An arginine stood out on the surface of the target, a PEGA domain-containing protein from Planctomycetaceae, placing a positive charge amid a strand of otherwise small or hydrophobic residues. A 94-residue minibinder was modelled against this surface. All structures and binding effects described here were inferred by computation, and none was observed experimentally.

Target sequence: MGFARCEINVTTPGKIAFRLNSIAGLEVRIDGIPVELAAEFSSTLDAGLHMITVTIDSAKRTDPLQLELLDLAAGGNAELVNR

Starting binder: MKKKRYFVALLPSDGFKLPKGIYRVRSSLYYDDNDELTELEAVIFIIKDGKLIPYLYIKYDFKNNKIIKVKEIKEEEVEELLKKDSYFFELILE

A model of the two together, with the target as the first chain:
Amino acid sequence: MGFARCEINVTTPGKIAFRLNSIAGLEVRIDGIPVELAAEFSSTLDAGLHMITVTIDSAKRTDPLQLELLDLAAGGNAELVNR
Amino acid sequence: MKKKRYFVALLPSDGFKLPKGIYRVRSSLYYDDNDELTELEAVIFIIKDGKLIPYLYIKYDFKNNKIIKVKEIKEEEVEELLKKDSYFFELILE
Repeated sequence: MGFARCEINVTTPGKIAFRLNSIAGLEVRIDGIPVELAAEFSSTLDAGLHMITVTIDSAKRTDPLQLELLDLAAGGNAELVNR
Repeated sequence: MKKKRYFVALLPSDGFKLPKGIYRVRSSLYYDDNDELTELEAVIFIIKDGKLIPYLYIKYDFKNNKIIKVKEIKEEEVEELLKKDSYFFELILE
């Protein structure tokens, strides 16, 4: 069992969309709140820093975790934090 | 370059092992001319007593879906890797 944690900076509040390469063995939380797990999912987020936590069951997953931050024409905007 | 759209974490299972613990990872992603992922470089740090201790360098090939290099790293090598377009995440293994 493992956890991967990263931050995003929401620069324009609104709907932020994500894509996973696979949902196998994953649980995803944004700011501690579970998301409805799907290969593509979204959340409406305020401006500022948000914490993404991915719980990973290594017995059920063999692929690397790939989480893409999608561009939405009418949504908010976010970027990965490069601390 | 606006190639910071992915968060990619390599998991211990195929080609490298990590002990249980808390790690900070810096990853750099590489793309082809069609904006498709080709390679990942990762530097894994052990978090101990509030400090980051360089531990492993890993290179991963997205085309063949495998790790192509794993090596223990030294402090002087980290500076070169930290200058690439990269992102950080924490990895906690139980």

The binder paired with the target through two strands. Its first strand made backbone hydrogen bonds with target Leu65, Leu67 and Leu69, while its seventh paired with target Met1, Phe3 and the arginine, Arg5. Between these target strands, binder Phe7 lay against target Ala4, Cys6, Leu65, Leu67 and Leu80.

Every mutation below belongs to the binder. Each trial was built on and compared with the current lead, initially the starting design, and its mutations were carried forward only if it became the new lead.

Trial 1 made the single mutation Glu90→Arg. The glutamate had met target Arg5 through a backbone hydrogen bond, side-chain packing and a salt bridge. Predicted binding was essentially unchanged, so the lead stayed. The backbone bond survived, though two positive charges now lay close together. Elsewhere, binder Arg24 gained a hydrogen bond to the backbone of target Arg83, which may have offset the lost salt bridge.

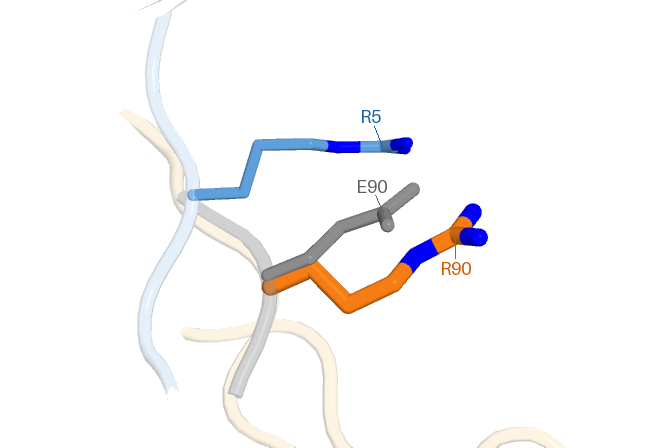
Glu90→Arg beside target Arg5, with the old side chain in gray, the new one in orange and the target in blue. Here and below, any dashes link polar atoms that lie close in one sampled model; some don't hold up in repeat predictions, and the text doesn't count them.

Trial 2 combined Leu11→Ile, Phe62→Glu, Ile92→Lys and Glu94→Pro. Leu11 had rested against target Ile56 and Arg61, and Phe62 had grazed target Gln66. Ile92 and Glu94 had both paired with the target backbone and flanked its Phe3. The modelled interaction became far weaker. No reliable bound arrangement emerged, so the cause could not be located, although lysine suits an aromatic patch less well than isoleucine, and proline lacks the amide hydrogen used in strand pairing.

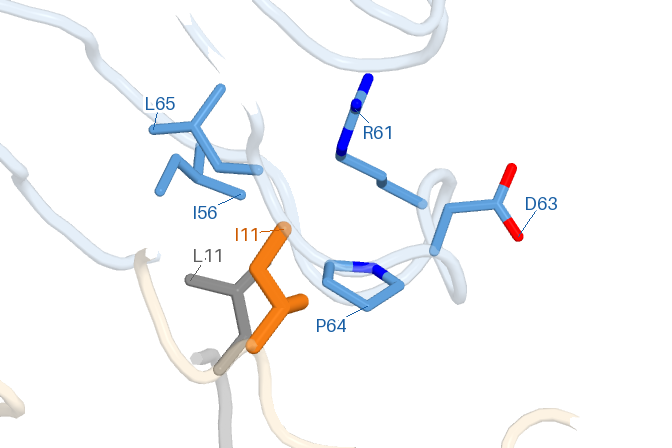
Leu11→Ile with target Ile56, Arg61, Asp63, Pro64 and Leu65.

Trial 3 tested Tyr6→Arg, replacing a ring that lay against target Glu68. The variant performed about as well as the current lead in silico and was not adopted. Arginine kept the contact and added a salt bridge to Glu68. An exposed ion pair often gains little because water already satisfies both charges, which may explain the result.

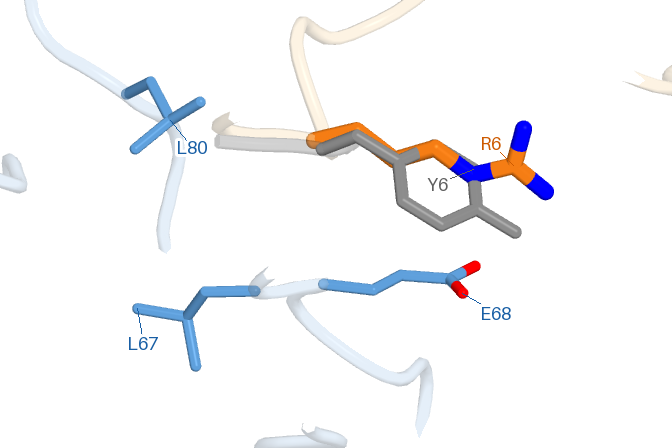
Tyr6→Arg near target Leu67, Glu68 and Leu80.

Trial 4 brought together Met1→Gly, Asp14→Gln and Glu90→Arg. Binder Met1 had no consistent target contact, Asp14 had brushed target Thr62, and Glu90 held its salt bridge with target Arg5. This design was predicted to bind more tightly and became the current lead. Gln14 settled against target Pro64, and binder Phe88 and Leu91 reached target Asn82 and Ala4, respectively, though Phe7 lost target Leu80. Gly1 made no steady contact, and Arg90 again faced a like charge. Since Glu90→Arg alone had been neutral, the new loop contact was a plausible contributor, but it was not isolated.

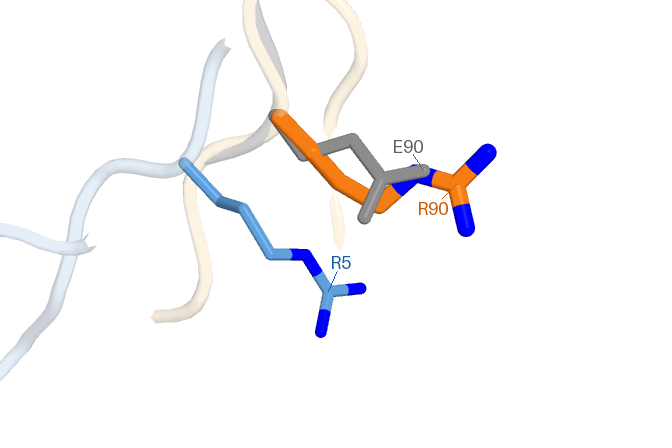
Glu90→Arg opposite target Arg5.

Trial 5 introduced Tyr6→Phe, Ser13→Gln and Ser86→Thr. Tyr6 had leaned on target Glu68, Ser13 had lightly touched target Arg61 and Thr62, and position 86 had a backbone hydrogen bond with target Asn82. The combination underperformed in silico. Phe6 and Thr86 preserved the old interactions, and Gln13 reached target Pro64, so the contacts did not explain the decline.

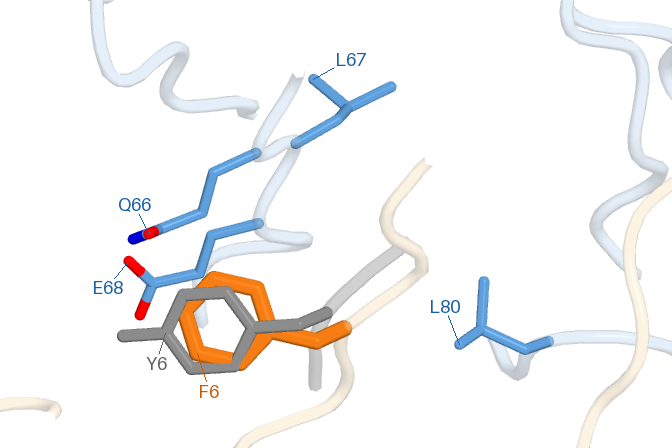
Tyr6→Phe with target Gln66, Leu67, Glu68 and Leu80.

Trial 6 carried Lys4→Pro, Leu11→Ala and Ser86→Thr. The original residues had contacted target Glu68, the Ile56 and Arg61 pair, and Asn82, respectively. The modelled interaction grew weaker. Pro4 still met Glu68, but Ala11 only skimmed target Thr62, Asp63 and Pro64, and Thr86 lacked the hydrogen bond. Binder Gln14 gained a bond to the backbone of target Thr62. Shortening the leucine probably left a hydrophobic patch uncovered, though all three mutations could have contributed.

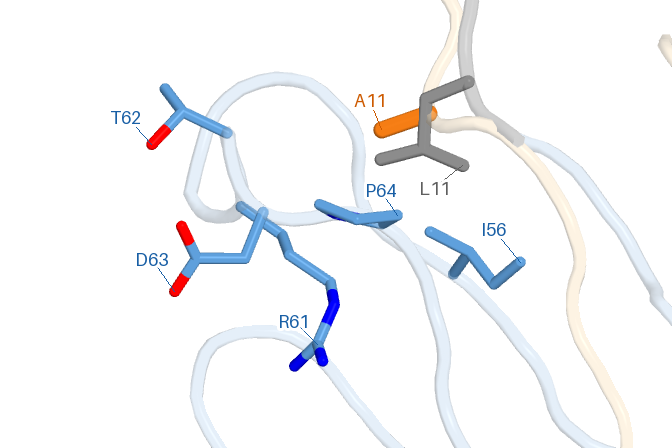
Leu11→Ala among target Ile56, Arg61, Thr62, Asp63 and Pro64.

Trial 7 comprised Ala9→Leu, Ser86→Met and Phe88→Trp. Ala9 had paired with and nestled against target Leu65, position 86 had bonded to target Asn82, and Phe88 had covered Asn82 and Arg83. Weaker binding was predicted. Leu9 and Met86 retained their predecessors' contacts, but Trp88 held only Arg83, and binder Phe7 and Leu91 both lost target Ala4. The extra bulk may have eased the surfaces apart.

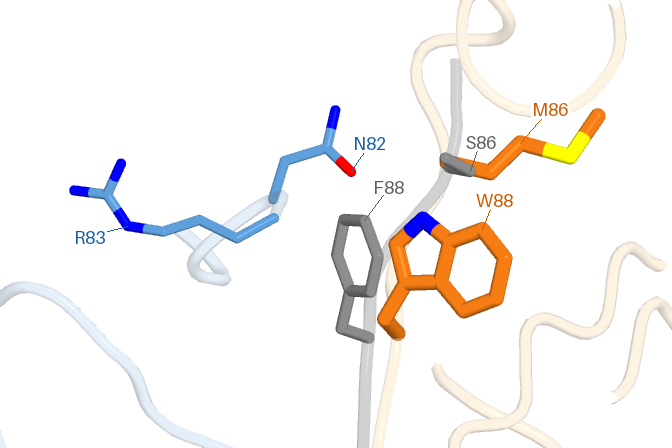
Phe88→Trp and Ser86→Met beside target Asn82 and Arg83.

Trial 8 involved Tyr6→Lys, Phe7→Lys, Leu11→Val and Arg90→Glu. Tyr6 had adjoined target Glu68, while Phe7 paired with target Leu67 and also touched Ala4 and Cys6. Leu11 had covered target Ile56 and Arg61, and Arg90 faced target Arg5. The design underperformed by a wide margin in silico. Lys7 and Glu90 formed salt bridges with target Glu68 and Arg5, respectively, but Val11 lost steady contact and the first strand slipped by one residue. Binder Lys6 now paired with target Leu69, and binder Val8 with target Leu67. Putting a charge in place of the hydrophobic Phe7 probably encouraged this change of register.

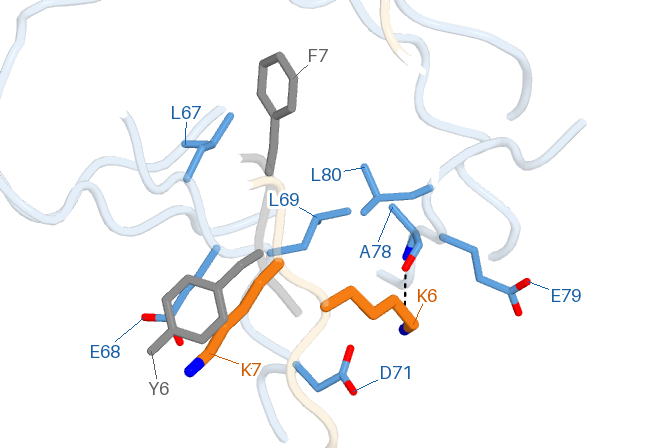
Phe7→Lys and Tyr6→Lys near target Leu67, Glu68, Leu69 and Leu80, with the old binder laid onto the new pose.

Trial 9 applied Tyr6→Leu, Leu10→Asn, Phe88→Ile and Leu93→Glu. Tyr6 had lain on target Glu68 and Phe88 on target Asn82 and Arg83. Leu10 had marginal contact with target Pro64, as did Leu93 with target Met1 and Gly2. The variant was predicted to bind far more weakly. Asn10 met Pro64, while Ile88 and Glu93 changed little. Leu6, however, took over the pairing with target Leu67 and reached in among target Cys6, Ile8, Phe18 and Leu80. Binder Arg5 lost target Leu69 and its salt bridge to target Asp71. An aliphatic residue at position 6 may have competed for the hydrophobic site, pulling the strand out of register in the opposite direction.

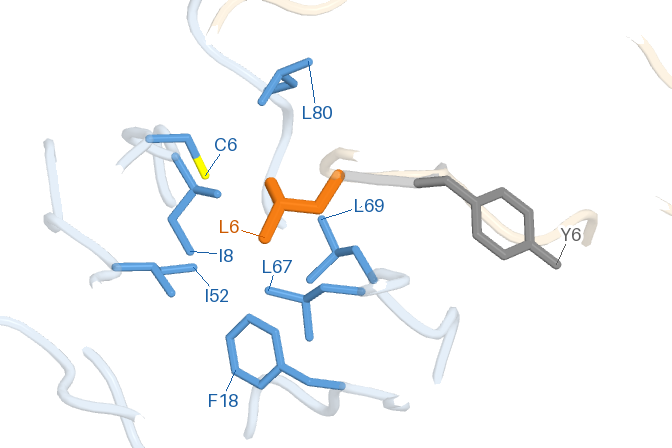
Tyr6→Leu among target Cys6, Ile8, Phe18, Leu67 and Leu80.

Trial 10 changed one residue, Phe89→Tyr, whose ring had sat against target Ala4 and Cys6. The modelled interaction got stronger, and this design became the current lead. Tyr89 kept Cys6, while Ala4 lost contact with both it and binder Leu91. Binder Phe7 regained target Leu80, and Tyr6 reached target Gln66. The gain belonged to this mutation alone. No hydrogen bond from the added hydroxyl was evident, so it may have acted by adjusting the surrounding packing.

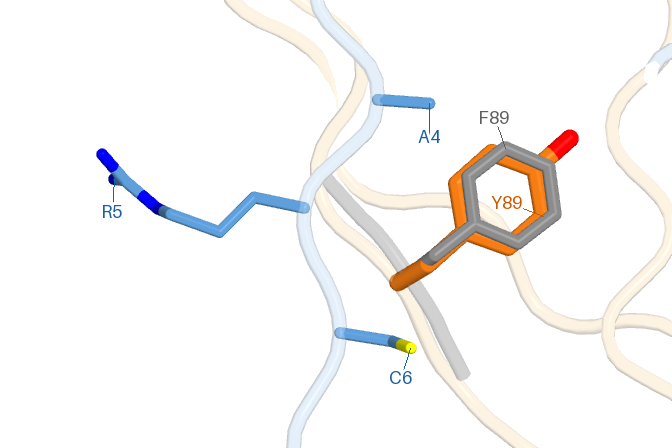
Phe89→Tyr with target Ala4, Arg5 and Cys6.

Trial 11 grouped Ala9→Leu, Tyr87→Leu and Glu94→Pro. Ala9 had paired with target Leu65, Tyr87 had rested on target Leu80, and Glu94 had bonded to the backbone of target Met1 while touching Phe3. It underperformed the current lead in silico. Both leucines kept the earlier contacts, but Pro94 merely lay against Met1, without the hydrogen bond. Binder Phe7 also lost target Leu80, and Tyr89 lost target Cys6. A frayed strand end or crowding at position 9 could each have been responsible.

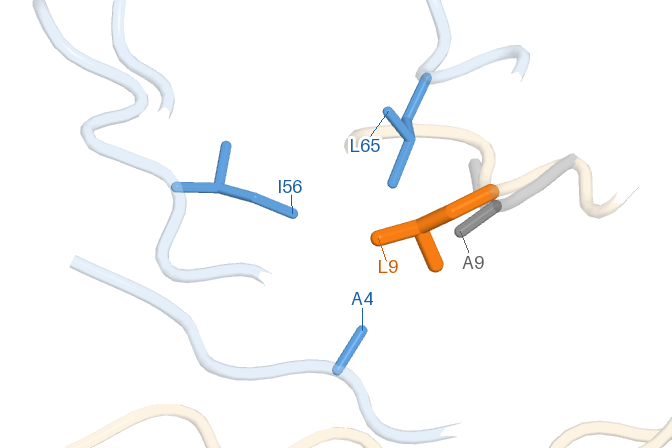
Ala9→Leu near target Ala4, Ile56 and Leu65.

Trial 12 consisted of Ser13→Gln, Glu72→Pro and Phe88→Tyr. Ser13 had just reached target Arg61, Glu72 had no steady target contact, and Phe88 had spanned target Asn82 and Arg83. The modelled interaction held level, leaving the lead in place. Gln13 hydrogen-bonded to the backbone of Arg61, Pro72 stayed clear of the target, and Tyr88 kept only Arg83. A gain and a loss may have cancelled.

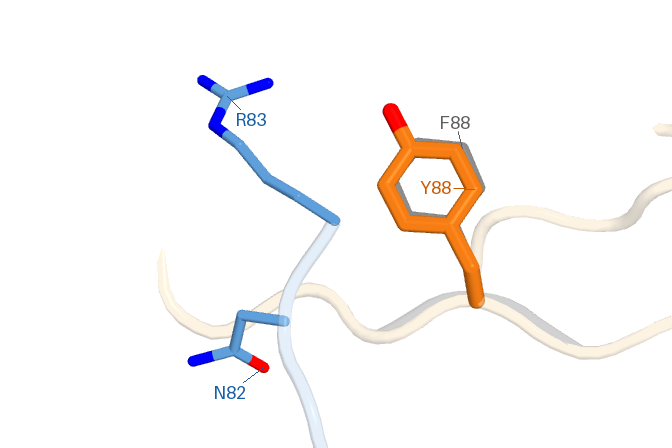
Phe88→Tyr beside target Asn82 and Arg83.

Trial 13 joined Tyr6→Lys, Phe7→Val, Ser86→Pro and Glu94→Leu. Tyr6 had touched target Gln66 and Glu68, and Phe7 had occupied its hydrophobic site around target Leu67. Ser86 had grazed target Asn82, and Glu94 had held target Met1 and Phe3. Predicted binding weakened sharply. The binder shifted, with Lys6 displacing binder Arg5 as the partner of target Leu69. Val7 made only glancing contacts, and Pro86 and Leu94 made no steady ones. Valine was probably too small to anchor the strand, although Tyr6→Lys had also been present in the similar slip of trial 8.

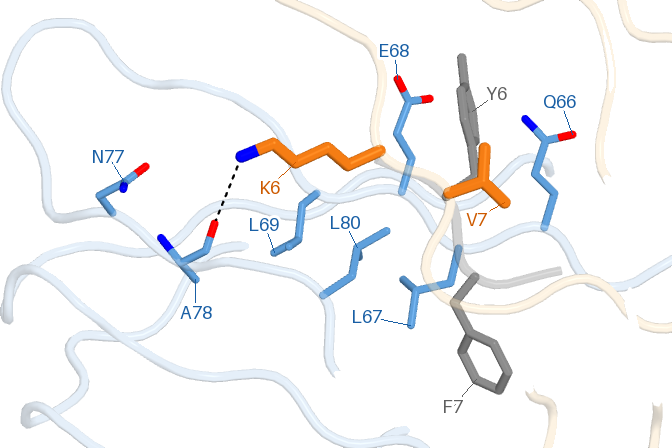
Phe7→Val and Tyr6→Lys near target Gln66, Leu67, Glu68, Leu69 and Leu80.

Trial 14 made Leu37→Tyr, Phe88→Lys and Glu94→Met. Leu37 had brushed target Gln66, Phe88 had covered target Asn82 and Arg83, and Glu94 had engaged target Met1 and Phe3. The design fell far below the current lead in silico. Tyr37 gained closer contact with Gln66, but Lys88 kept only Asn82, and Met94 scarcely reached target Gly2. Binder Arg24 also lost its bond to target Arg83. Repulsion between Lys88 and that arginine, together with the released strand end, offered a likely explanation.

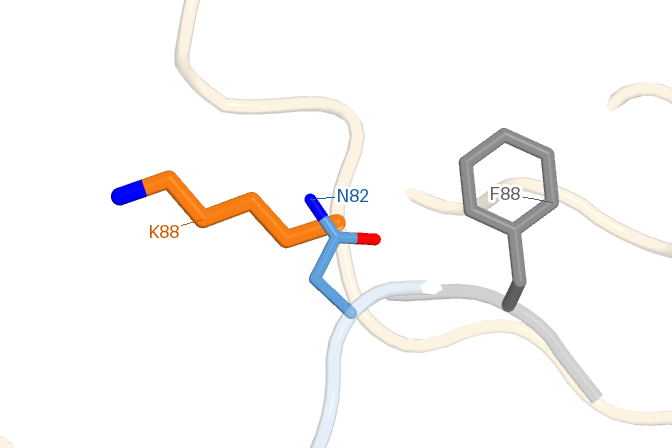
Phe88→Lys by target Asn82, with the old binder laid onto the new pose.

Trial 15 combined Ser13→Gln, Phe45→Tyr, Glu72→Pro and Leu82→Ile. Of the original residues, only Ser13 had a contact, a faint one with target Arg61. The variant was predicted to bind more tightly and became the current lead. Gln13 again bonded to the backbone of Arg61, while the other new residues made no steady target contact. Unlike trial 12, this design retained Phe88, which may have let the bond pay off. Indirect effects of Tyr45 or Ile82 on the binder's fold were also possible.

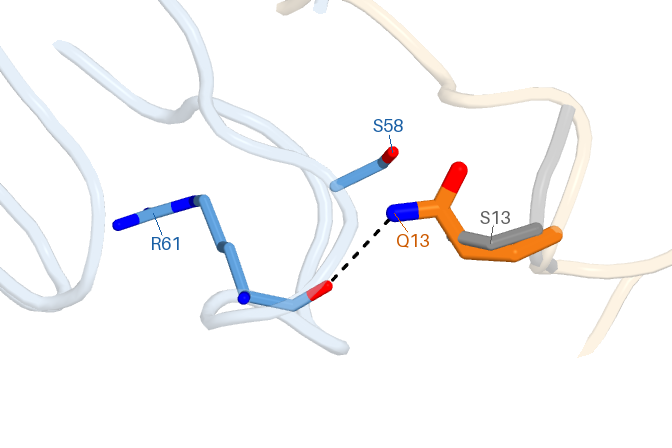
Ser13→Gln near target Ser58 and Arg61.

Trial 16 tested Tyr6→Phe, Ser86→Thr and Phe88→Tyr. Tyr6 had contacted target Gln66 and Glu68, Ser86 had skimmed target Asn82, and Phe88 had lain across Asn82 and Arg83. The modelled interaction got weaker. Thr86 remained peripheral, but Phe6 lost Gln66, Tyr88 lost Asn82, and binder Tyr87 left target Leu80. These small losses probably added up.

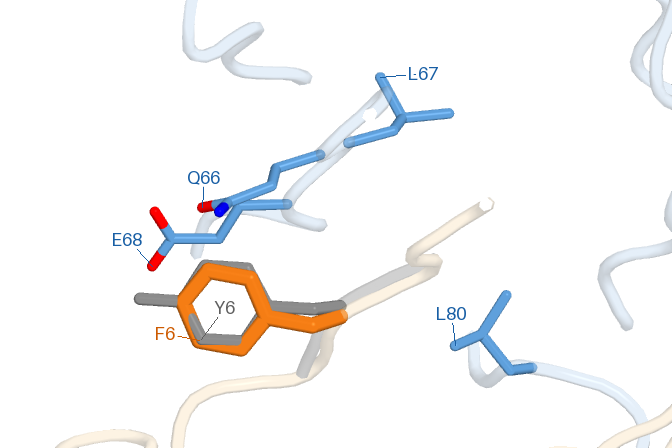
Tyr6→Phe alongside target Gln66, Leu67, Glu68 and Leu80.

Trial 17 introduced Leu10→Lys, Arg90→Tyr and Leu91→Phe. Leu10 had rested on target Pro64, Arg90 had paired with and lain along target Arg5, and Leu91 had grazed target Phe3. The result underperformed in silico. Tyr90 kept the Arg5 contacts without the like charge, and Phe91 added little. Lys10 moved to target Ile56, while binder Leu11 lost that residue and Gln13 lost its bond to target Arg61. Disturbance of this loop was the likeliest cost.

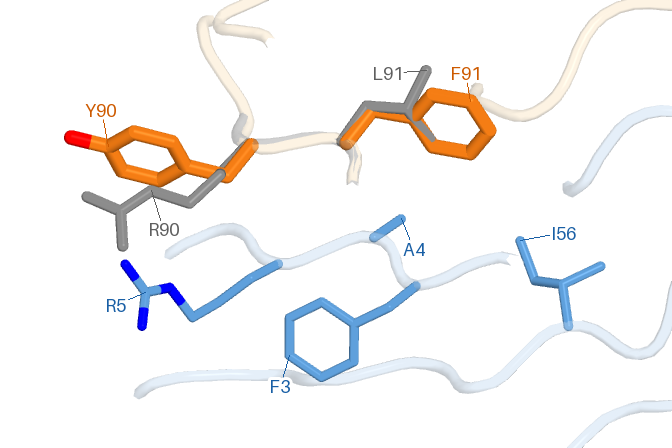
Arg90→Tyr and Leu91→Phe with target Phe3, Ala4, Arg5 and Ile56.

The best design overall came from trial 15. It carried Met1→Gly, Ser13→Gln, Asp14→Gln, Phe45→Tyr, Glu72→Pro, Leu82→Ile, Phe89→Tyr and Glu90→Arg. It was predicted to bind far more tightly than the starting design, with a confidently modelled interface.

Final binder: GKKKRYFVALLPQQGFKLPKGIYRVRSSLYYDDNDELTELEAVIYIIKDGKLIPYLYIKYDFKNNKIIKVKPIKEEEVEELIKKDSYFYRLILE

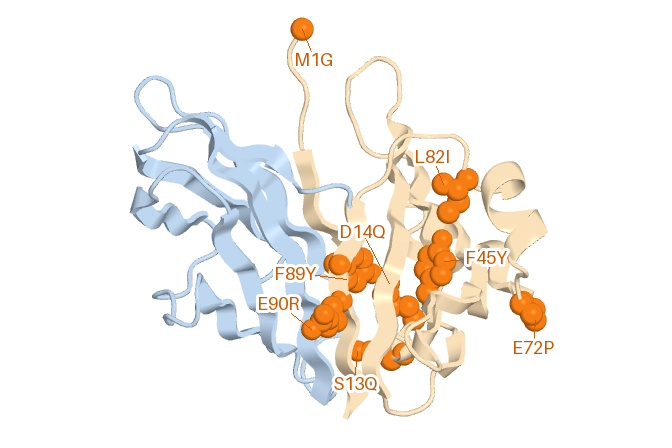
The final complex, with the target in pale blue, the binder in pale orange and side chains that differ from the start as orange spheres.

For this target, the predictions favored two binder strands held in register: Arg5, Phe7 and Ala9 paired with target Leu69, Leu67 and Leu65, and positions 90, 92 and 94 paired with target Arg5, Phe3 and Met1. The preferred side chains were a large aromatic at position 7, a small residue at 9, tyrosine at 89 against target Cys6, and phenylalanine at 88 over target Asn82 and Arg83. Position 6 accepted tyrosine or arginine beside target Glu68, and position 90 accepted either charge. Leucines at 10 and 11 and glutamines at 13 and 14 covered the target region from Ile56 to Pro64.

The predictions disfavored designs that shrank or charged position 7, shortened Leu11, put leucine at 6 or lysine at 88, or replaced Ile92 or Glu94, although these changes were only tested in combination with others. Added salt bridges brought no clear predicted gain, and the better designs were those that preserved strand pairing and hydrophobic packing while refining the contacts around them.